User: How can a nanobody grip a site made largely of strands, where backbone groups that need hydrogen bonds lie among greasy and charged side chains? The target is the chemotaxis protein CheW from Eubacteriales, possibly just one domain of it.

Target sequence: MAEETKNGYLELYCGDGYARVPMEQVGMILSRPEIIAVPGAPEDVAGMVYFHNRLIAVRYPQGAQRKSSYGCAVLICREDGGLYGLLADSLSGGDRLDTVYE

Starting nanobody: QLQLQESGPGLVKPSETLSLTCTVSGGSIRNVLLRWGWIRQPPGKGLEWIGHINFRGFSEYNPSLENRVTISVDTSKNQFSLKLSSVTAADTAVYYCARSHVARRGSYHRGQGTLVTVSS

The predicted pose of the binder on its target:
Amino acid sequence: MAEETKNGYLELYCGDGYARVPMEQVGMILSRPEIIAVPGAPEDVAGMVYFHNRLIAVRYPQGAQRKSSYGCAVLICREDGGLYGLLADSLSGGDRLDTVYE
Amino acid sequence: QLQLQESGPGLVKPSETLSLTCTVSGGSIRNVLLRWGWIRQPPGKGLEWIGHINFRGFSEYNPSLENRVTISVDTSKNQFSLKLSSVTAADTAVYYCARSHVARRGSYHRGQGTLVTVSS
């Protein structure tokens, strides 16, 4: 049962950046997101991604370097029913680290 | 061991809806890192991705089919399904259900496939 999620955090890695998110809050993982730049956005906001006719804010994990592309955006369910994203190149769900794209 | 089994009618009349179910055994569908998908191979042609869904109901579809396709998941039955509306002879193909992982793109499991023929 190597792929079963246990005790539930998803770990996200992005260069030196890191985040840990409860699995029950993870909605969807978008591969190779196109990030729409937002002039004047806060420093931790990378931009917006388009998903199901909605623009969703995506953020850098703490410690991440700015880059031209990222392996995925992890969409996280907010308490109010909305979504936000965190960028990552590698994910760990418990027992192995997987690089999403090279 | 993980097994994916397609089921549904093998013959569908033009303009009707093609409907298939994939039953998953040997593993749980309830894993957000997994995508549950449908692919097809028309006779003499390559594989065509139709779409996928995760167990929370978030889906993505091939843009060429998205007007006619719905993929659904039933976590209580450990199943997911395909509906493709308004079929024509061009939709005749072997249909496969498949499991993939969001981070392991070259690693997937698929079922044996089921031929669906669209014919009067």

Model: It has to cover the nonpolar surface while giving partners to the polar groups it shields from water. Every structure and binding outcome here is computed rather than measured.

With each chain numbered sequentially, the binder's R35, N54 and R56 hydrogen-bond to the backbone along the target's M23 to I29 stretch. Binder F58 rests on target G27, M28 and F51, and CDR3 reaches target D98, V100 and Y101. Each mutant is compared with the template, meaning the best design so far.

User: What does R56E do to the strength of the complex?

Model: It greatly weakens the predicted complex. In CDR2, R56 hydrogen-bonds to the backbone of target M23 and V26 and leans on E24, whereas the mutant has no reliable pose. Glutamate cannot donate to backbone carbonyls and brings negative charge toward target E24, either of which could account for this.

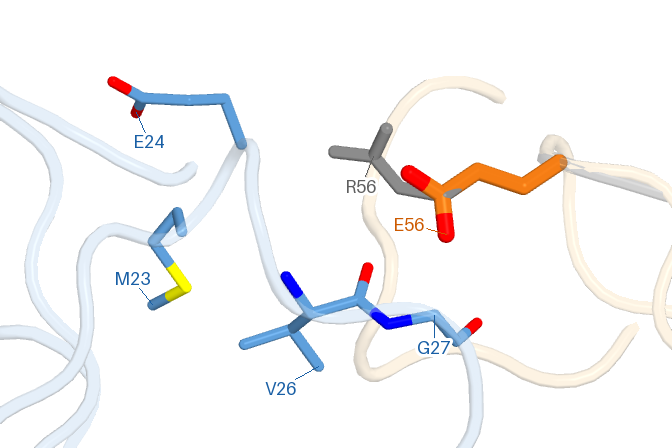
R56E overlaid on the template's pose near target M23, E24 and V26, with the old side chain gray, the new one orange and target residues blue. Here and below, any dashes link polar atoms that lie close in one sampled model; some don't hold up in repeat predictions, and the text doesn't count them.

User: Does L33Y/A103L improve recognition of the target?

Model: No, predicted recognition worsens. In CDR1, L33 only grazes the target, while tyrosine settles against target I29 and L91. In CDR3, residue 103 leaves target D98 and V100 for C72 and L91. The binder shifts, losing its R35 hydrogen bond to target S31 and its R104 salt bridge to target D98. Added bulk at either position may displace it.

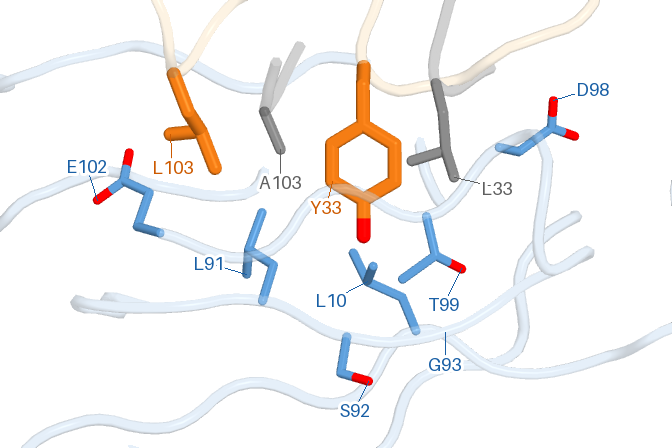
L33Y/A103L, with target residues including L10, L91 and D98.

User: Is V32W/R105K favourable for binding?

Model: No, it is predicted to be highly unfavourable. V32 in CDR1 sits against target V26, and R105 in CDR3 against target Y101. The mutant cannot be placed with confidence. Tryptophan may be too large, or lysine may cover the aromatic ring less well than arginine's flat end does.

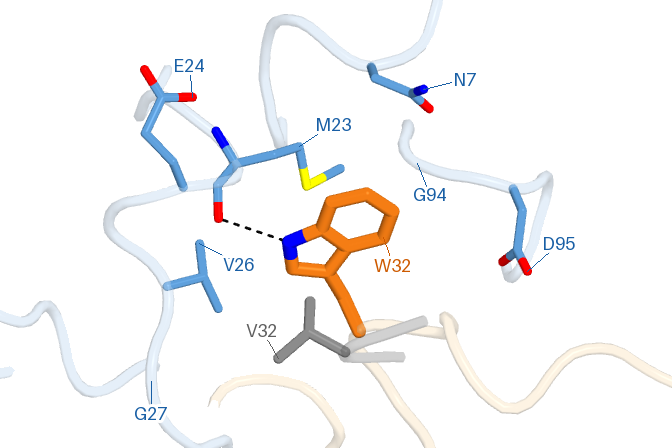
V32W, with target residues including M23, V26 and G27.

User: Does R56V cost us anything in binding?

Model: Yes, much of the predicted binding is lost, and no dependable pose remains. Valine's short side chain cannot replace arginine's hydrogen bonds to target M23 and V26. Since a neutral residue also fails here, charge repulsion is probably not the whole explanation for glutamate.

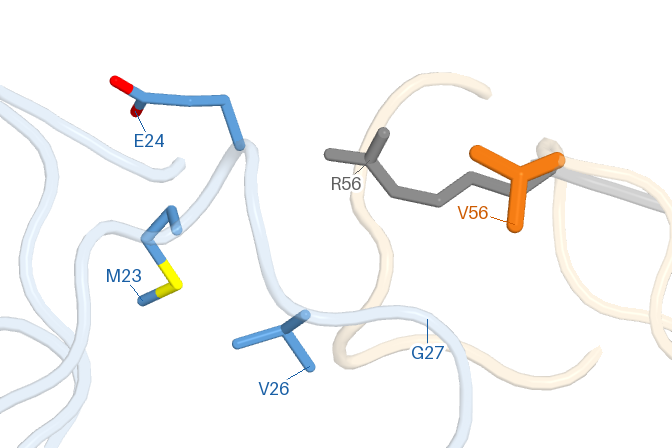
R56V overlaid on the template's pose beside target M23, E24 and V26.

User: How does N31R affect the strength of the complex?

Model: It weakens the modelled complex sharply. N31 in CDR1 just brushes target E3, E4 and T5, and with arginine the binder's placement becomes uncertain. A positive charge near two glutamates looks attractive on paper, so these contacts do not explain the loss.

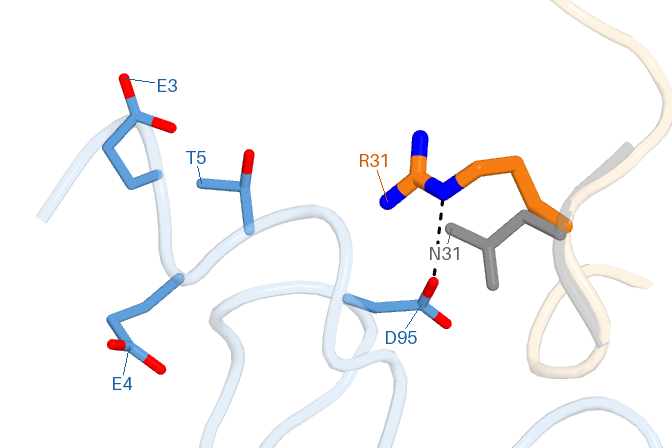
N31R with target E3, E4, T5 and D95.

User: Does N31D/R56L give better recognition?

Model: No, computed recognition is far worse, with no convincing pose. Leucine cannot make the hydrogen bonds that R56 offers the target backbone, which fits the earlier results there. Aspartate at binder position 31 might also repel target E3 and E4, and the two effects cannot be separated.

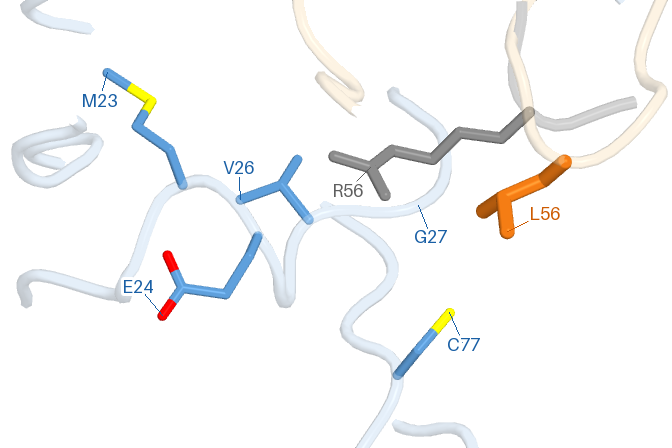
R56L, with target residues including M23, E24 and V26.

User: Could you say whether G26H/R56K is favourable for binding?

Model: Yes, it is predicted to be favourable, and this mutant becomes the template. Where arginine bonds to the backbone of target M23 and V26, lysine bonds to that of E24 and V26. It remains a positively charged donor, and its compact tip may fit these carbonyls better. Binder residue 26 in CDR1 makes no lasting target contact before or after, though it could contribute indirectly.

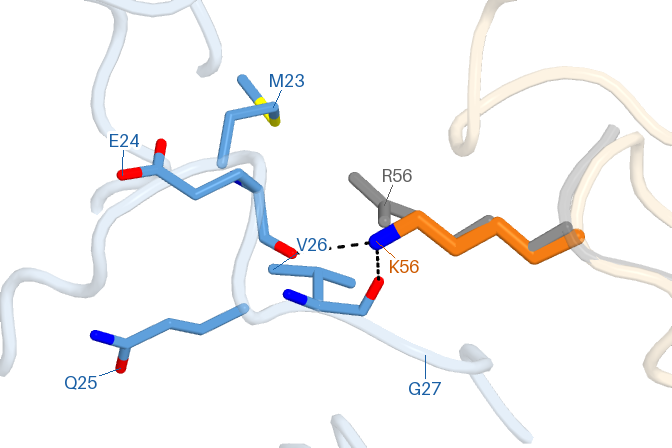
R56K beside the target stretch from M23 to G27.

User: Is there a binding cost to N54G/V102I?

Model: Yes, a heavy predicted cost. N54 in CDR2 hydrogen-bonds to the backbone of target G27, and V102 in CDR3 rests on target I29. The mutant finds no well-defined position. Glycine removes the polar side chain and may loosen the loop, while isoleucine may crowd its neighbour, so either could be responsible.

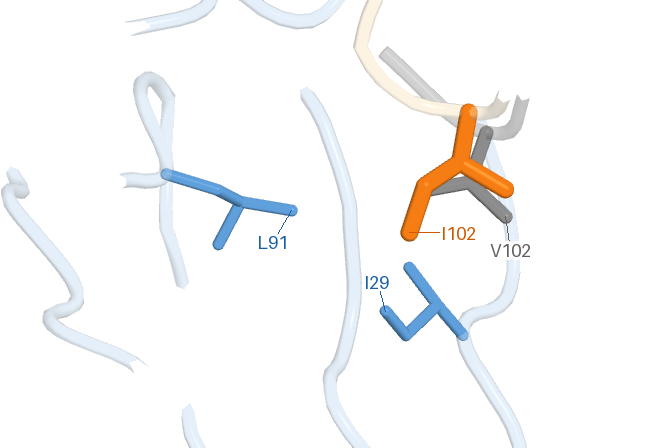
V102I overlaid on the template's pose near target I29 and L91.

User: What does K56Q do to the strength of the complex?

Model: It is expected to weaken it severely. Lysine's bonds to the backbone of target E24 and V26 give way to an uncertain pose. Glutamine can donate hydrogen bonds but is shorter and uncharged, suggesting that this position needs reach, positive charge or both.

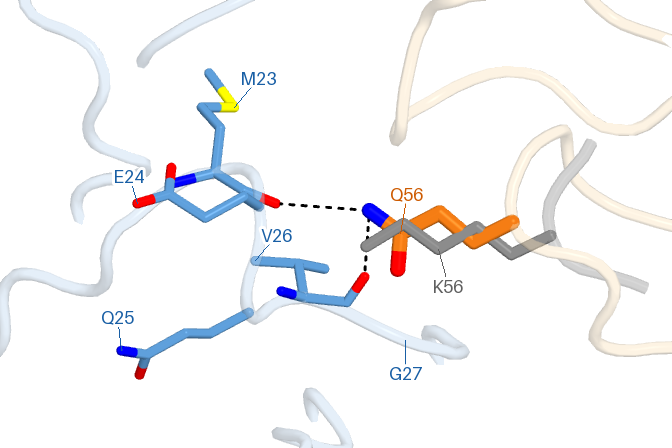
K56Q, with target residues including E24, Q25 and V26.

User: Does R30L/S59T improve recognition?

Model: No, it worsens in the prediction. R30 in CDR1 lightly touches target E4, while leucine has no steady partner. In CDR2, threonine keeps the backbone hydrogen bond from position 59 to target H52 and adds another to the same residue. Losing the attraction to E4 may outweigh that, or threonine's branching may carry its own cost.

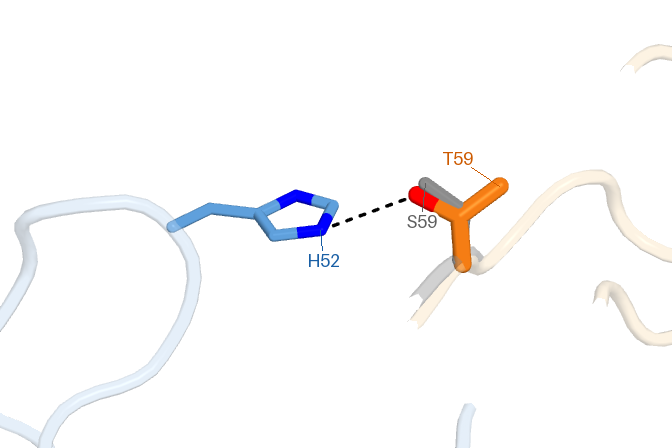
S59T beside target H52.

User: Would R30K/L33G be favourable for binding?

Model: No, the prediction is strongly unfavourable and gives no trustworthy pose. Both CDR1 residues have only glancing contacts in the template, R30 with target E4 and L33 with target L10 and I29. Lysine keeps the charge, so a loss of loop support from glycine is plausible, but neither change is tested alone.

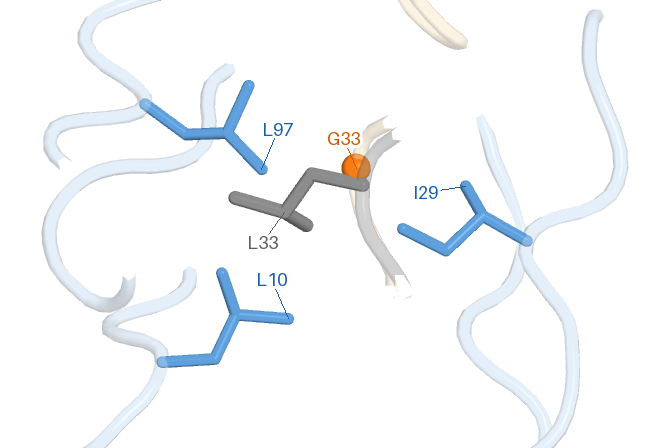
L33G with target L10, I29 and L97.

User: Do we give up any binding with E60W?

Model: Yes, modelled binding falls steeply. E60 in CDR2 lies against target M28, which tryptophan hardly touches despite its size. The rigid ring probably cannot settle where the slender glutamate does, even though it is more hydrophobic.

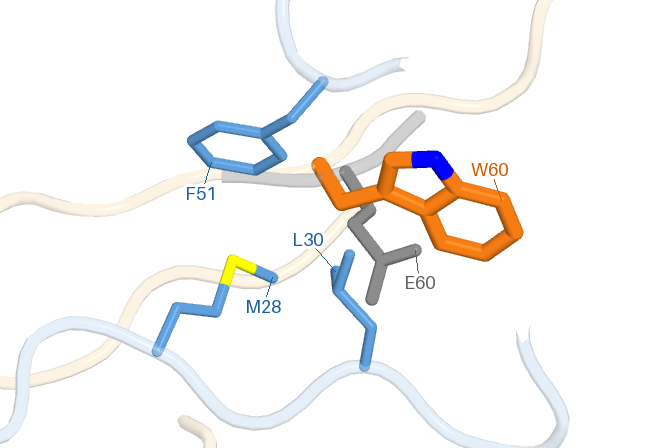
E60W with target M28, L30 and F51.

User: What happens to the strength of the complex with R30K/F58V?

Model: Its predicted strength drops greatly, leaving the pose unresolved. F58 in CDR2 spreads its ring over target G27, M28 and F51, a surface that valine is probably too small to cover. However, R30K, near target E4, now appears in two poor mutants and may share the blame.

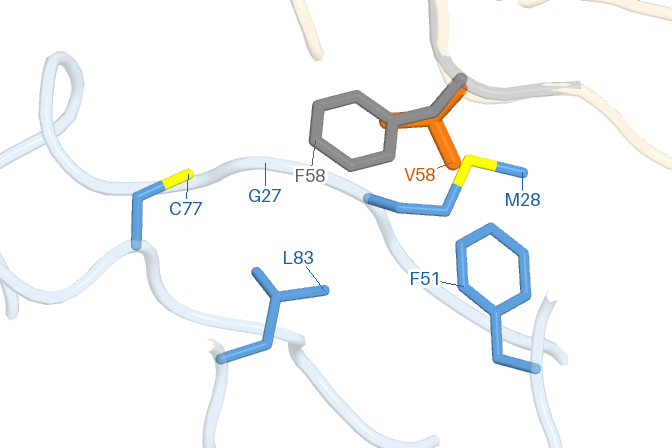
F58V overlaid on the template's pose among target G27, M28, F51, C77 and L83.

User: Does Y108D confer improved recognition?

Model: Yes, predicted recognition improves, and the change joins the template. Neither tyrosine nor aspartate at this CDR3 position keeps a steady contact with the target, so the contacts do not explain the gain. An effect on the shape of this arginine-bearing loop is one possibility.

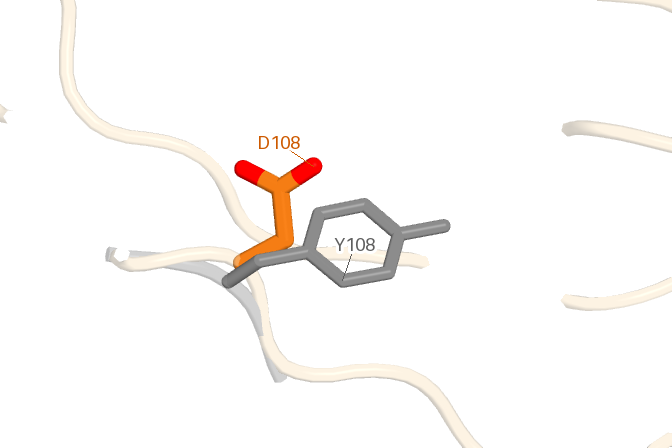
Y108D, with no target residue close enough to be drawn.

User: Is S59F/G106D a favourable pair of changes?

Model: Yes, it is predicted to be highly favourable, and both enter the template. Phenylalanine keeps serine's backbone hydrogen bond to target H52 and adds packing against that residue. Position 106 in CDR3 has no steady target contact either way.

Elsewhere in CDR3, the V102 backbone gains a hydrogen bond to target S31, and A103 pairs backbone to backbone with target Y101, while R104 stops packing against target R96 and D98. The gain may come from the aromatic contact, a better seated loop or both.

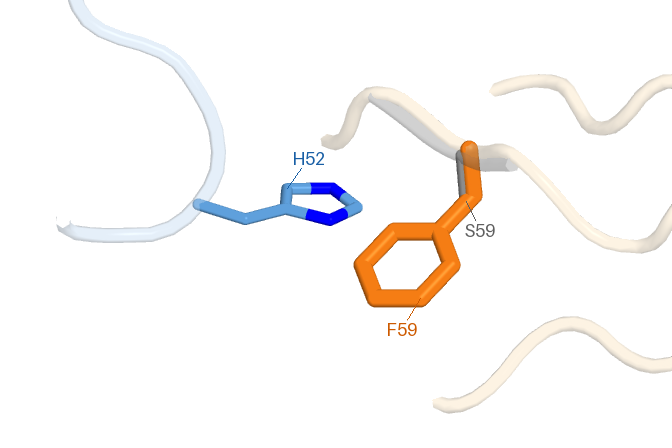
S59F beside target H52.

User: Does K56R/A103I cost us any binding?

Model: Yes, the computed loss is large. Arginine still bonds to the backbone of target E24 and leans on that residue, but lacks lysine's bond to V26. Binder residue 103 leaves target D98, V100 and Y101 for L91. As the pose shifts, binder H101, V102 and R105 lose their respective contacts with target D98, S31 and Y101. The resemblance to the mutant containing A103L points to bulk at 103, though arginine may contribute.

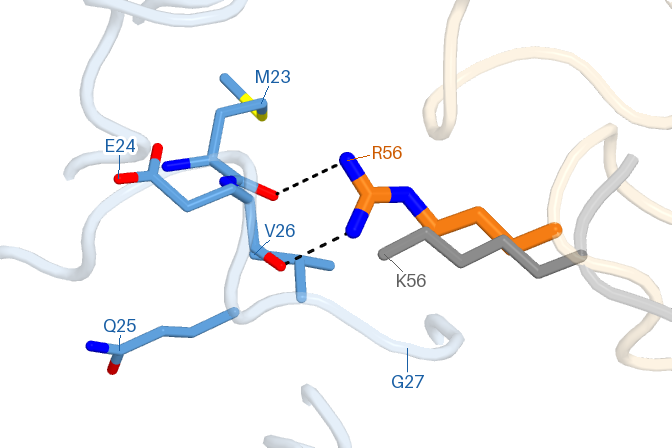
K56R beside the target stretch from M23 to G27.

User: What does A103W do to the strength of the complex?

Model: It weakens the predicted complex greatly. Tryptophan lies on target L97, giving up alanine's packing on D98 and V100 and its backbone bond to Y101. Binder H101 and R105 also lose their packing on target D98 and Y101. As a lone change, this is the clearest sign that position 103 needs to be small for CDR3 to lie close.

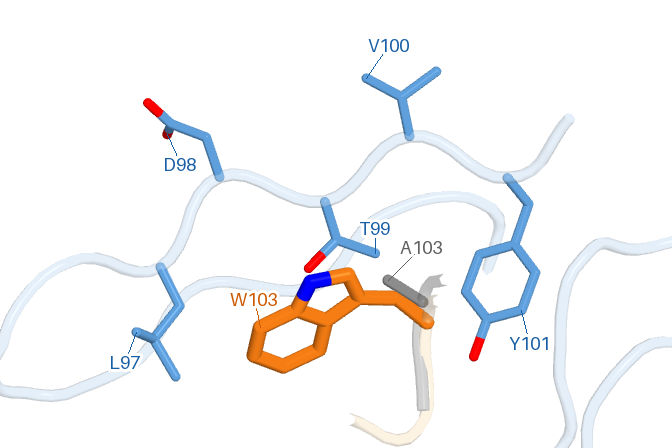
A103W beside the target stretch from L97 to Y101.

User: Which design comes out best, and what does this target want from a binder?

Model: The best carries G26H/R56K/S59F/G106D/Y108D. It is predicted to bind far better than the start, with a confidently modelled interface.

Its sequence: QLQLQESGPGLVKPSETLSLTCTVSHGSIRNVLLRWGWIRQPPGKGLEWIGHINFKGFFEYNPSLENRVTISVDTSKNQFSLKLSSVTAADTAVYYCARSHVARRDSDHRGQGTLVTVSS

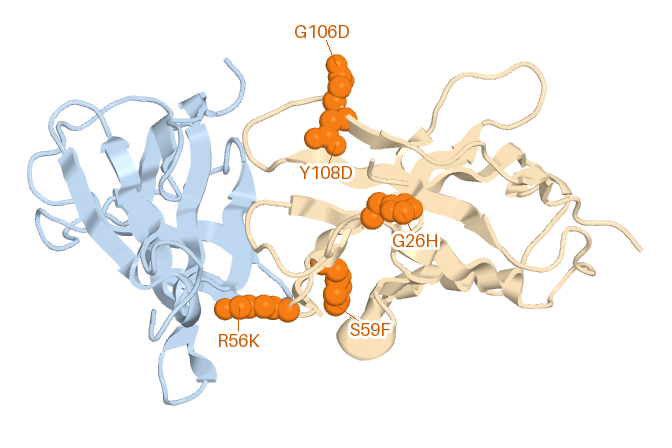
The whole final complex, with the target pale blue, the binder pale orange and side chains that differ from the start as orange spheres.

The predictions favour a binder that satisfies the target's exposed backbone. Position 56 calls for a long, positively charged donor, with lysine reaching target E24 and V26 in the best design. Binder N54 bonds to the backbone of target G27, and R35 to that of target I29 as well as to S31.

Around those bonds, they favour closely fitted packing. Binder F58 covers target G27, M28, F51, C77 and L83, and a second aromatic ring at 59 meets target H52. Binder V32 rests on target M23 and V26, E60 on target M28, and V102 on target I29. In CDR3, small A103 lies against target D98, V100 and Y101, flanked by H101 packing on target D98, R104 forming a salt bridge with it, and R105 engaging target Y101. Aspartate is favoured at binder position 108 without steady contact, while H26 and D106 are supported only as parts of pairs.

The predictions argue against acidic or neutral residues at binder position 56, bulk at 103, tryptophan at 60 and arginine at 31. On the less direct evidence of paired changes, they also discourage enlarging 32, shrinking 58, or placing glycine at 33 or 54.